Biochemist: The target is a LysR substrate binding domain-containing protein from Alphaproteobacteria: MTQKLIEDLMDGRLDTAIVALPVSVSSLHEEKLFEEEFVLVRPLKDARMPVPNSEMLREMRLLLLEEGHCFRDQALSFCNTTATASRDLMEGSSLATLVQMVGAGFGVTLIPQMAVPLETRSAPVSVARLSEHRPSRTIGMVWRKTNPLAGQLEQIAGLIRDAGVE

The starting design is a 66-residue minibinder: MIYIDDIKSDFVEEDGNVILYITFYSKELDLDLRLAIEHSKEWMEKILKLFEEVMKEQKKEREEKQ

Where do they meet?

Structural biologist: Every structure and binding outcome here is predicted, not measured. The binder's third strand pairs with the target's backbone at D15, T16 and I18. Around it, binder side chains cover target L5 and L14, a hydrophobic patch including I156, L159 and I160, and the surface near F34 and M114.

Biochemist: Round 1 combines E14→W, I19→M, E42→V and W43→F in the binder. Would I regret ordering that?

Structural biologist: Not really; predicted binding is about unchanged. On the strands, W14 stays against target K4, and M19 adds target M1 to L5. In the helix, V42 settles against target M114 and L118, while the smaller F43 loses target I160. The start remains our reference, the best design so far, on which each round builds.

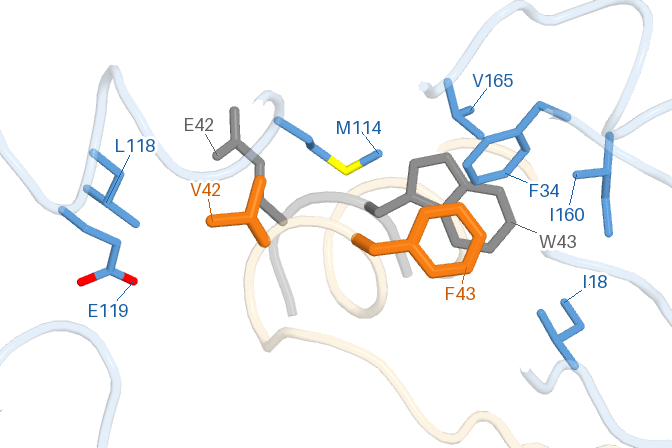
W43→F and E42→V near target F34, M114 and L118, with old side chains gray, new ones orange and target residues blue. Throughout, dashed lines are the polar contacts of just the one model drawn; the text goes by what most predictions agree on, which may be fewer bonds.

Biochemist: Is binding worse or better with R34→Y and A36→F in round 2?

Structural biologist: Neither, as modelled. Both third-strand positions keep their backbone hydrogen bonds, which need no particular side chain. F36 reaches target A17, but binder I19 and Y21 lose target L5, perhaps offsetting that gain.

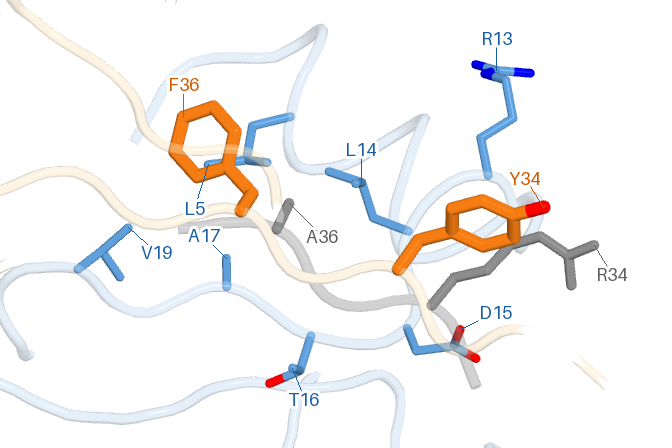
A36→F and R34→Y beside target L5, L14 and A17.

Biochemist: In which direction do round 3's E14→V, F24→Y, L35→A and E42→D push binding?

Structural biologist: Nowhere much, in the prediction. On the strands, V14 loses target K4, Y24 loses target I156, and A35 only grazes target T16. Helix position 42 stays peripheral. Those contacts seem dispensable in this combination.

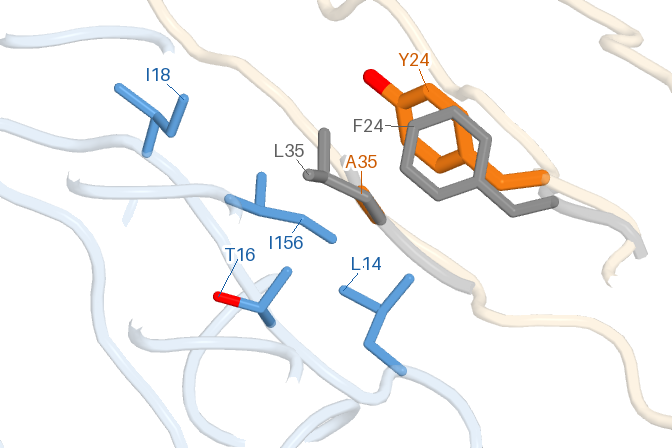
L35→A and F24→Y with target T16 and I156.

Biochemist: What's the verdict on round 4: L29→A, L33→A, L35→A and L50→I?

Structural biologist: Unfavorable: weaker predicted binding. Third-strand L33 lies against target L149, L153 and I156, and alanine reaches none of them. Loop A29 and strand A35 withdraw from target Q152 and T16, while helix I50 loses target I160. Reduced hydrophobic burial probably explains it, though no mutation is isolated.

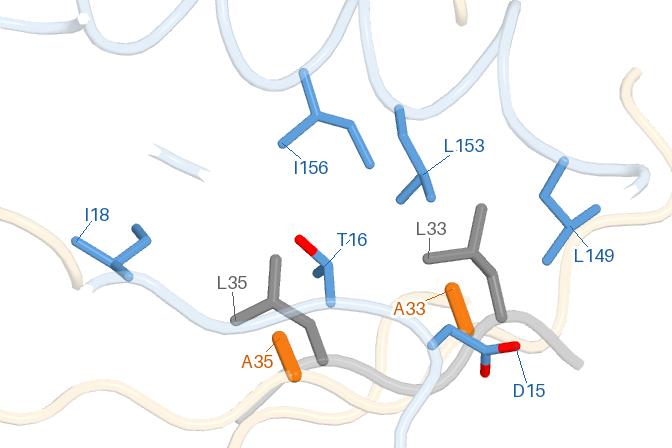
L33→A and L35→A with target T16, L149, L153 and I156.

Biochemist: Are L33→R and A36→W, in round 5, likely to hurt the interaction?

Structural biologist: Yes, predicted binding is far worse. R33 loses target L153 and I156 and brings a charge to a greasy patch. W36 touches the same target residues as the tolerated F36, so I suspect the arginine, although tryptophan's extra bulk could contribute.

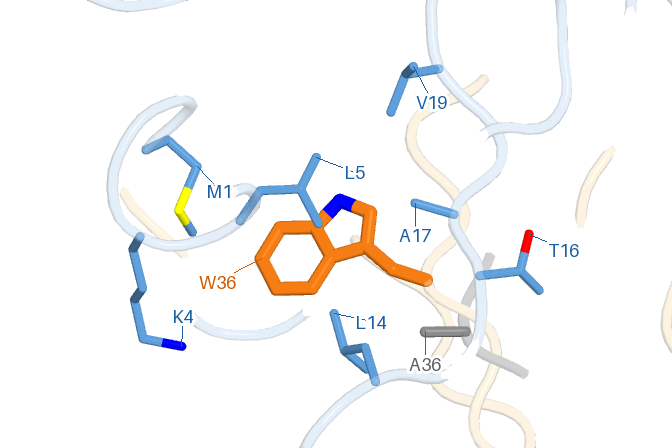
A36→W among target L5, L14 and A17.

Biochemist: Round 6, true or false: A36→I and E42→H change binding very little against the reference.

Structural biologist: True, as computed. I36 adds target A17, and H42 meets target P117 and L118, while binder E14 and I19 lose target K4 and L5. Enlarging position 36 again seems to trade one contact for another.

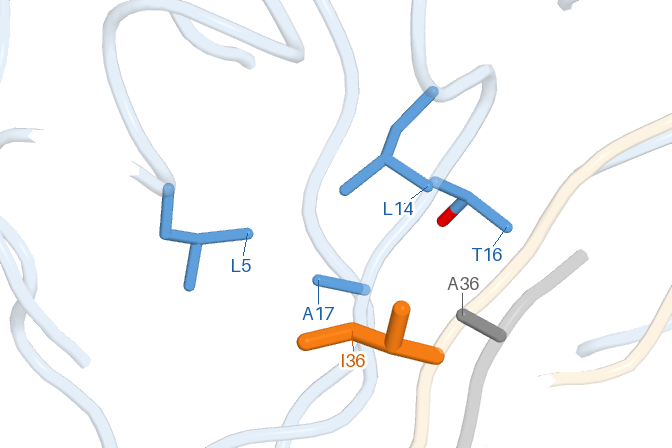
A36→I beside target L5, L14, T16 and A17.

Biochemist: Would I regret ordering H39→L and S40→H for round 7?

Structural biologist: No, predicted binding improves. In the loop after the third strand, position 39 gives up a hydrogen bond to target E36, and leucine nestles against target I18, V19 and I139. Where serine had no lasting contact, H40 touches target A115 and L118 and hydrogen-bonds to target E119. Either the nonpolar fit or the longer reach could be responsible. Both mutations enter the reference.

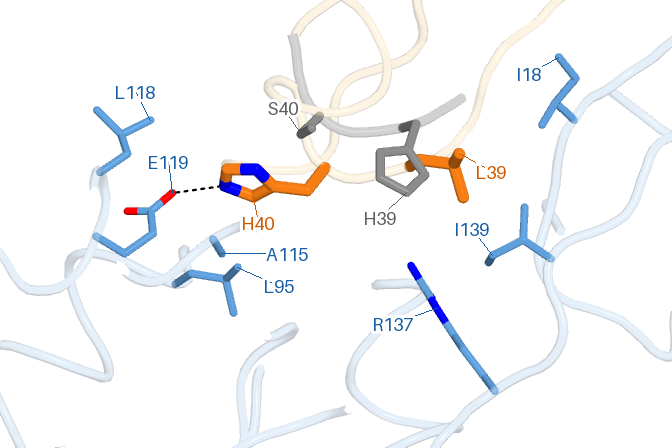
H39→L and S40→H with target I18, A115, L118, E119 and I139.

Biochemist: Is binding worse or better with round 8's H40→V and W43→L?

Structural biologist: Neither; the prediction is about level. V40 loses the bond to target E119 and instead meets target F71, P112 and M114. L43 keeps target F34 and M114 but cannot hydrogen-bond to target E36 as the reference's tryptophan does. Hydrophobic contacts may compensate for the polar ones.

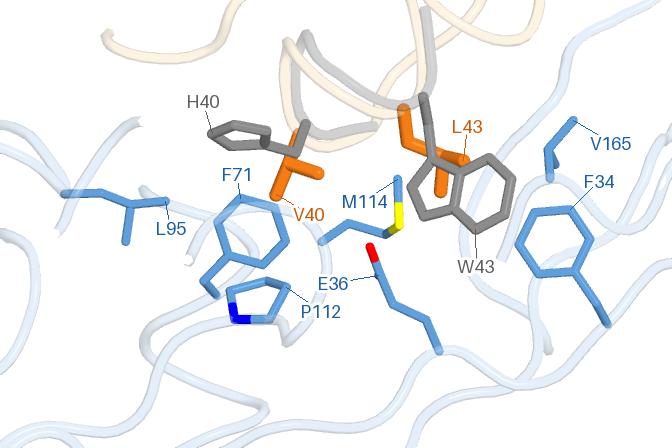
H40→V and W43→L near target F34, F71, P112 and M114.

Biochemist: Which way do I2→V and D15→E push binding in round 9?

Structural biologist: Predicted binding stays put. Near the binder's N terminus, V2 exchanges target Q152 for I156 and a backbone hydrogen bond to target Q155. Binder loop position 15 loses its backbone bond to target H69. These shifts may cancel, or simply matter little.

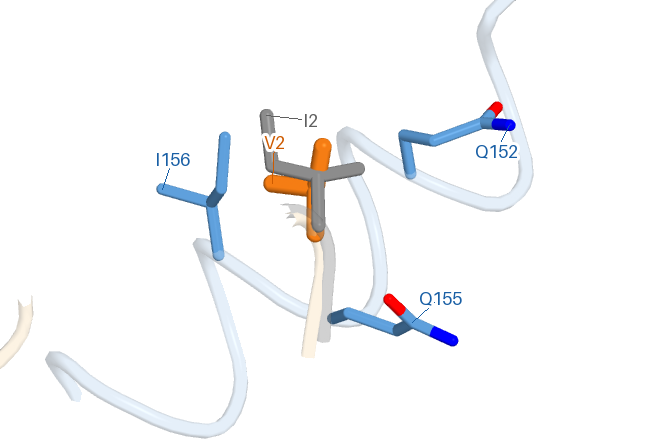
I2→V beside target Q152, Q155 and I156.

Biochemist: What's the verdict on N17→R, L33→I, L39→D and E42→Q in round 10?

Structural biologist: Unfavorable: binding is expected to weaken. D39 forms a salt bridge with target R137, but abandons leucine's hydrophobic partners and sits near the like charge of target E36. I33 loses target L149 and L153, and binder H40 loses its bond to target E119. New hydrogen bonds from R17 and Q42 to the target backbone apparently cannot compensate.

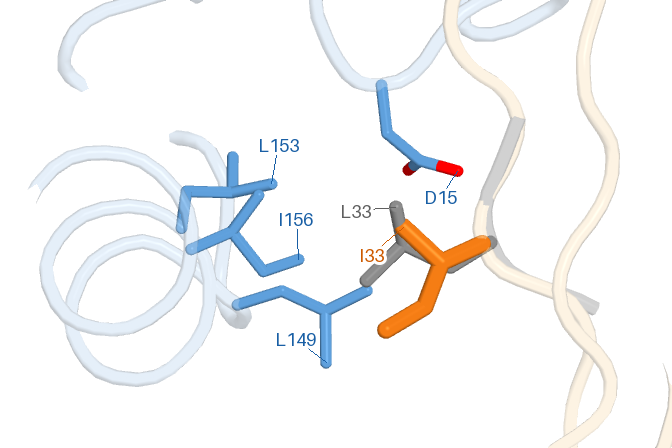
L33→I with target D15, L149, L153 and I156.

Biochemist: Is round 11, D15→H with L33→I, likely to hurt?

Structural biologist: No, modelled binding stays about the same. Binder H15 only brushes target H69, and I33 again keeps target D15 and I156. Isoleucine therefore seems adequate here, which shifts suspicion for round 10 toward the other mutations, particularly L39→D.

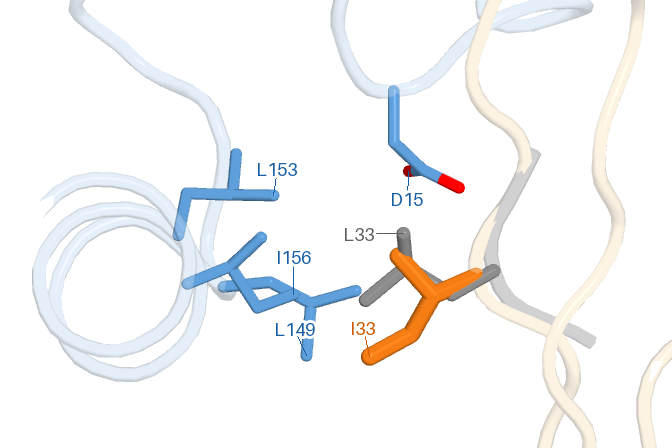
L33→I shown beside target D15, L149, L153 and I156.

Biochemist: True or false for round 12: N17→R, L29→I, E38→D and E42→Y change binding very little.

Structural biologist: False; predicted binding improves. The long R17 reaches from the second strand to target T2 and H69, and I29 rests against target L149 and Q152, all previously marginal contacts. The shorter loop residue D38 loses target M1 but keeps its backbone pairing, and Y42 stays on target M114. Binder E14 also gains a salt bridge with target K4. The credit cannot be divided, and all four mutations join the reference.

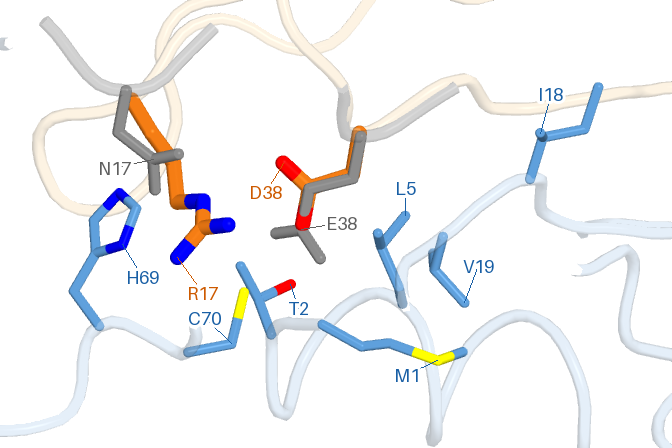
E38→D and N17→R near target M1, T2, I18 and H69.

Biochemist: Are round 13's E14→K and L35→V something I'd regret ordering?

Structural biologist: Not really; computed binding hardly moves. K14 forfeits the salt bridge with target K4, as expected of two positive charges, while V35 keeps target T16 and adds I18. The bridge seems inessential, unless valine makes up for it.

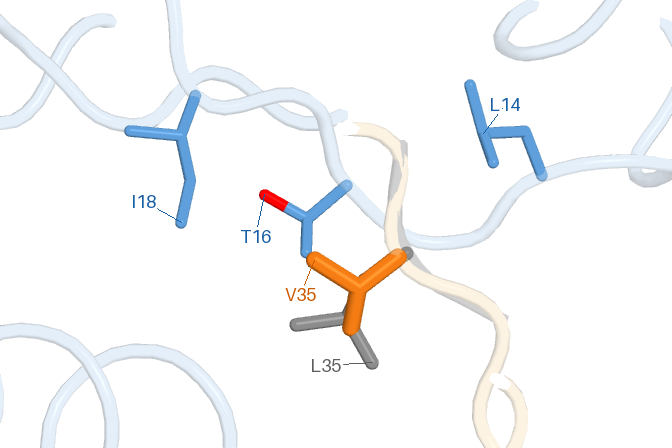
L35→V beside target L14, T16 and I18.

Biochemist: Worse or better with L33→Q, R34→E, I47→S and L50→M in round 14?

Structural biologist: Worse, by prediction. Polar Q33 loses target I156. In the helix, the small S47 lets go of target I18 and I160, and M50 loses target L159 and A163. E34 preserves the backbone bonds, so thinner hydrophobic coverage is the likelier cause.

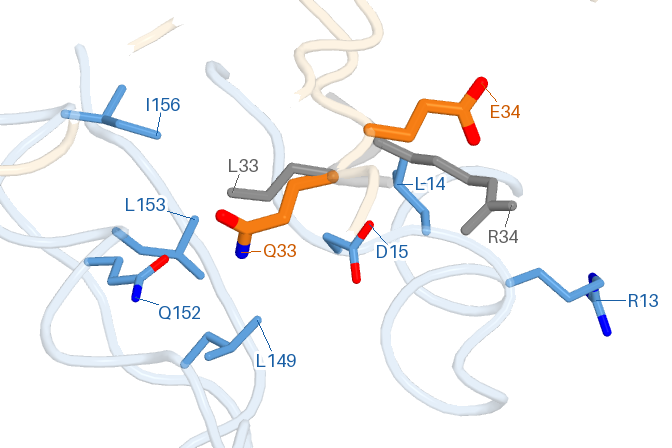
R34→E and L33→Q with target L14, D15, L149 and I156.

Biochemist: In which direction do I29→A and R34→K push binding in round 15?

Structural biologist: Neither up nor down, as modelled. K34 retains arginine's contact with target L14 and its backbone bonds. A29 loses target L149 and Q152, suggesting that round 12's gain does not depend on those contacts.

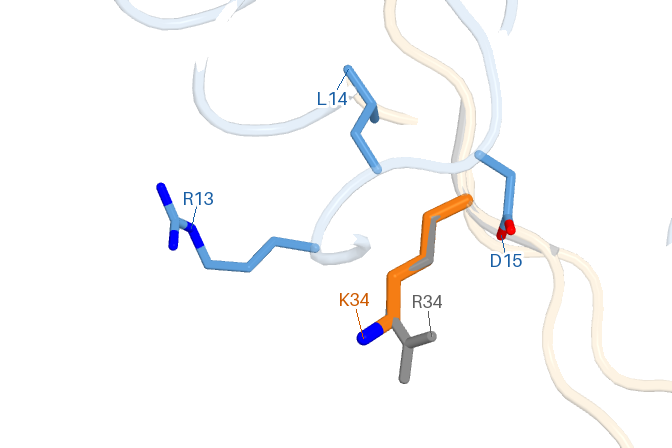
R34→K beside target R13, L14 and D15.

Biochemist: What's the verdict on round 16, F24→T with L35→A?

Structural biologist: Unfavorable: predicted binding is weaker. A35 still touches target T16, but second-strand T24 loses target I156, and binder M1 loses target I156 and L159. Round 3 tolerates A35 alongside Y24, which also loses that contact, so position 24's contacts don't explain the difference. An aromatic ring there may support the binder's own fold, though the two backgrounds differ.

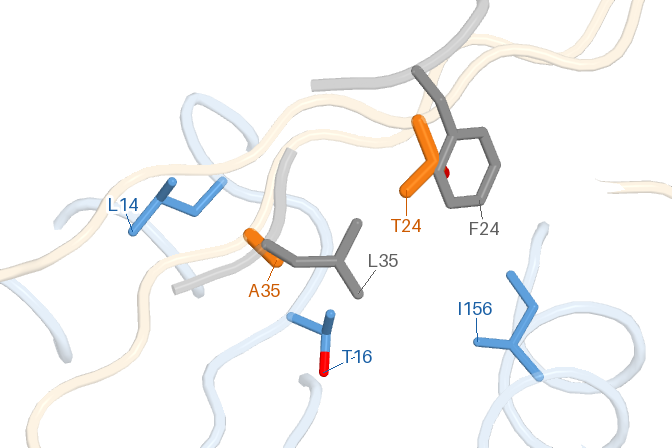
L35→A and F24→T with target L14, T16 and I156.

Biochemist: Which design comes out best overall?

Structural biologist: The one from round 12, carrying N17→R, L29→I, E38→D, H39→L, S40→H and E42→Y. It is predicted to bind better than the start, with a confidently modelled interface. Its sequence is: MIYIDDIKSDFVEEDGRVILYITFYSKEIDLDLRLAIDLHKYWMEKILKLFEEVMKEQKKEREEKQ

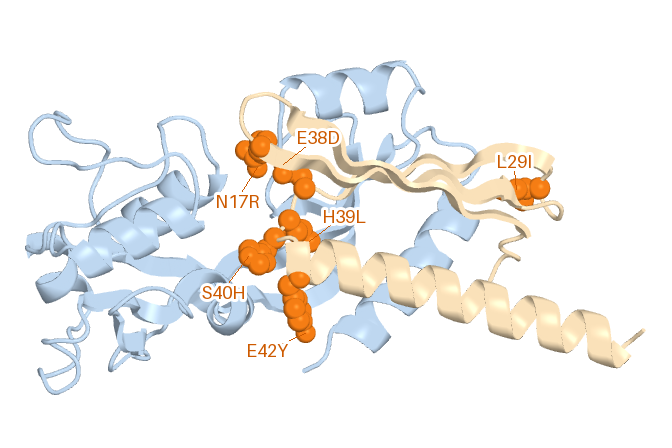
The whole final complex, with the target pale blue, the binder pale orange and side chains that differ from the start as orange spheres.

Biochemist: So what does this target want from a binder?

Structural biologist: The predictions favor backbone pairing from binder positions 34, 36 and 38 to target D15, T16 and I18, surrounded by hydrophobic contacts. That means leucine or isoleucine at 33 against target I156, leucine at 39 against target I18, V19 and I139, and a nonpolar helix face, with I47, L50 and F51 around target I160. They also favor histidine at 40 together with L39, the combination of R17, I29, D38 and Y42, and probably an aromatic residue at 24.

Binder positions 14, 34 and 42 accept varied side chains, and 43 accepts other large hydrophobic ones. Avoid alanine, glutamine or arginine at 33, aspartate at 39 near target E36, and small polar residues at 24 or 47. Each of those warnings is inferred from mutations made in combination.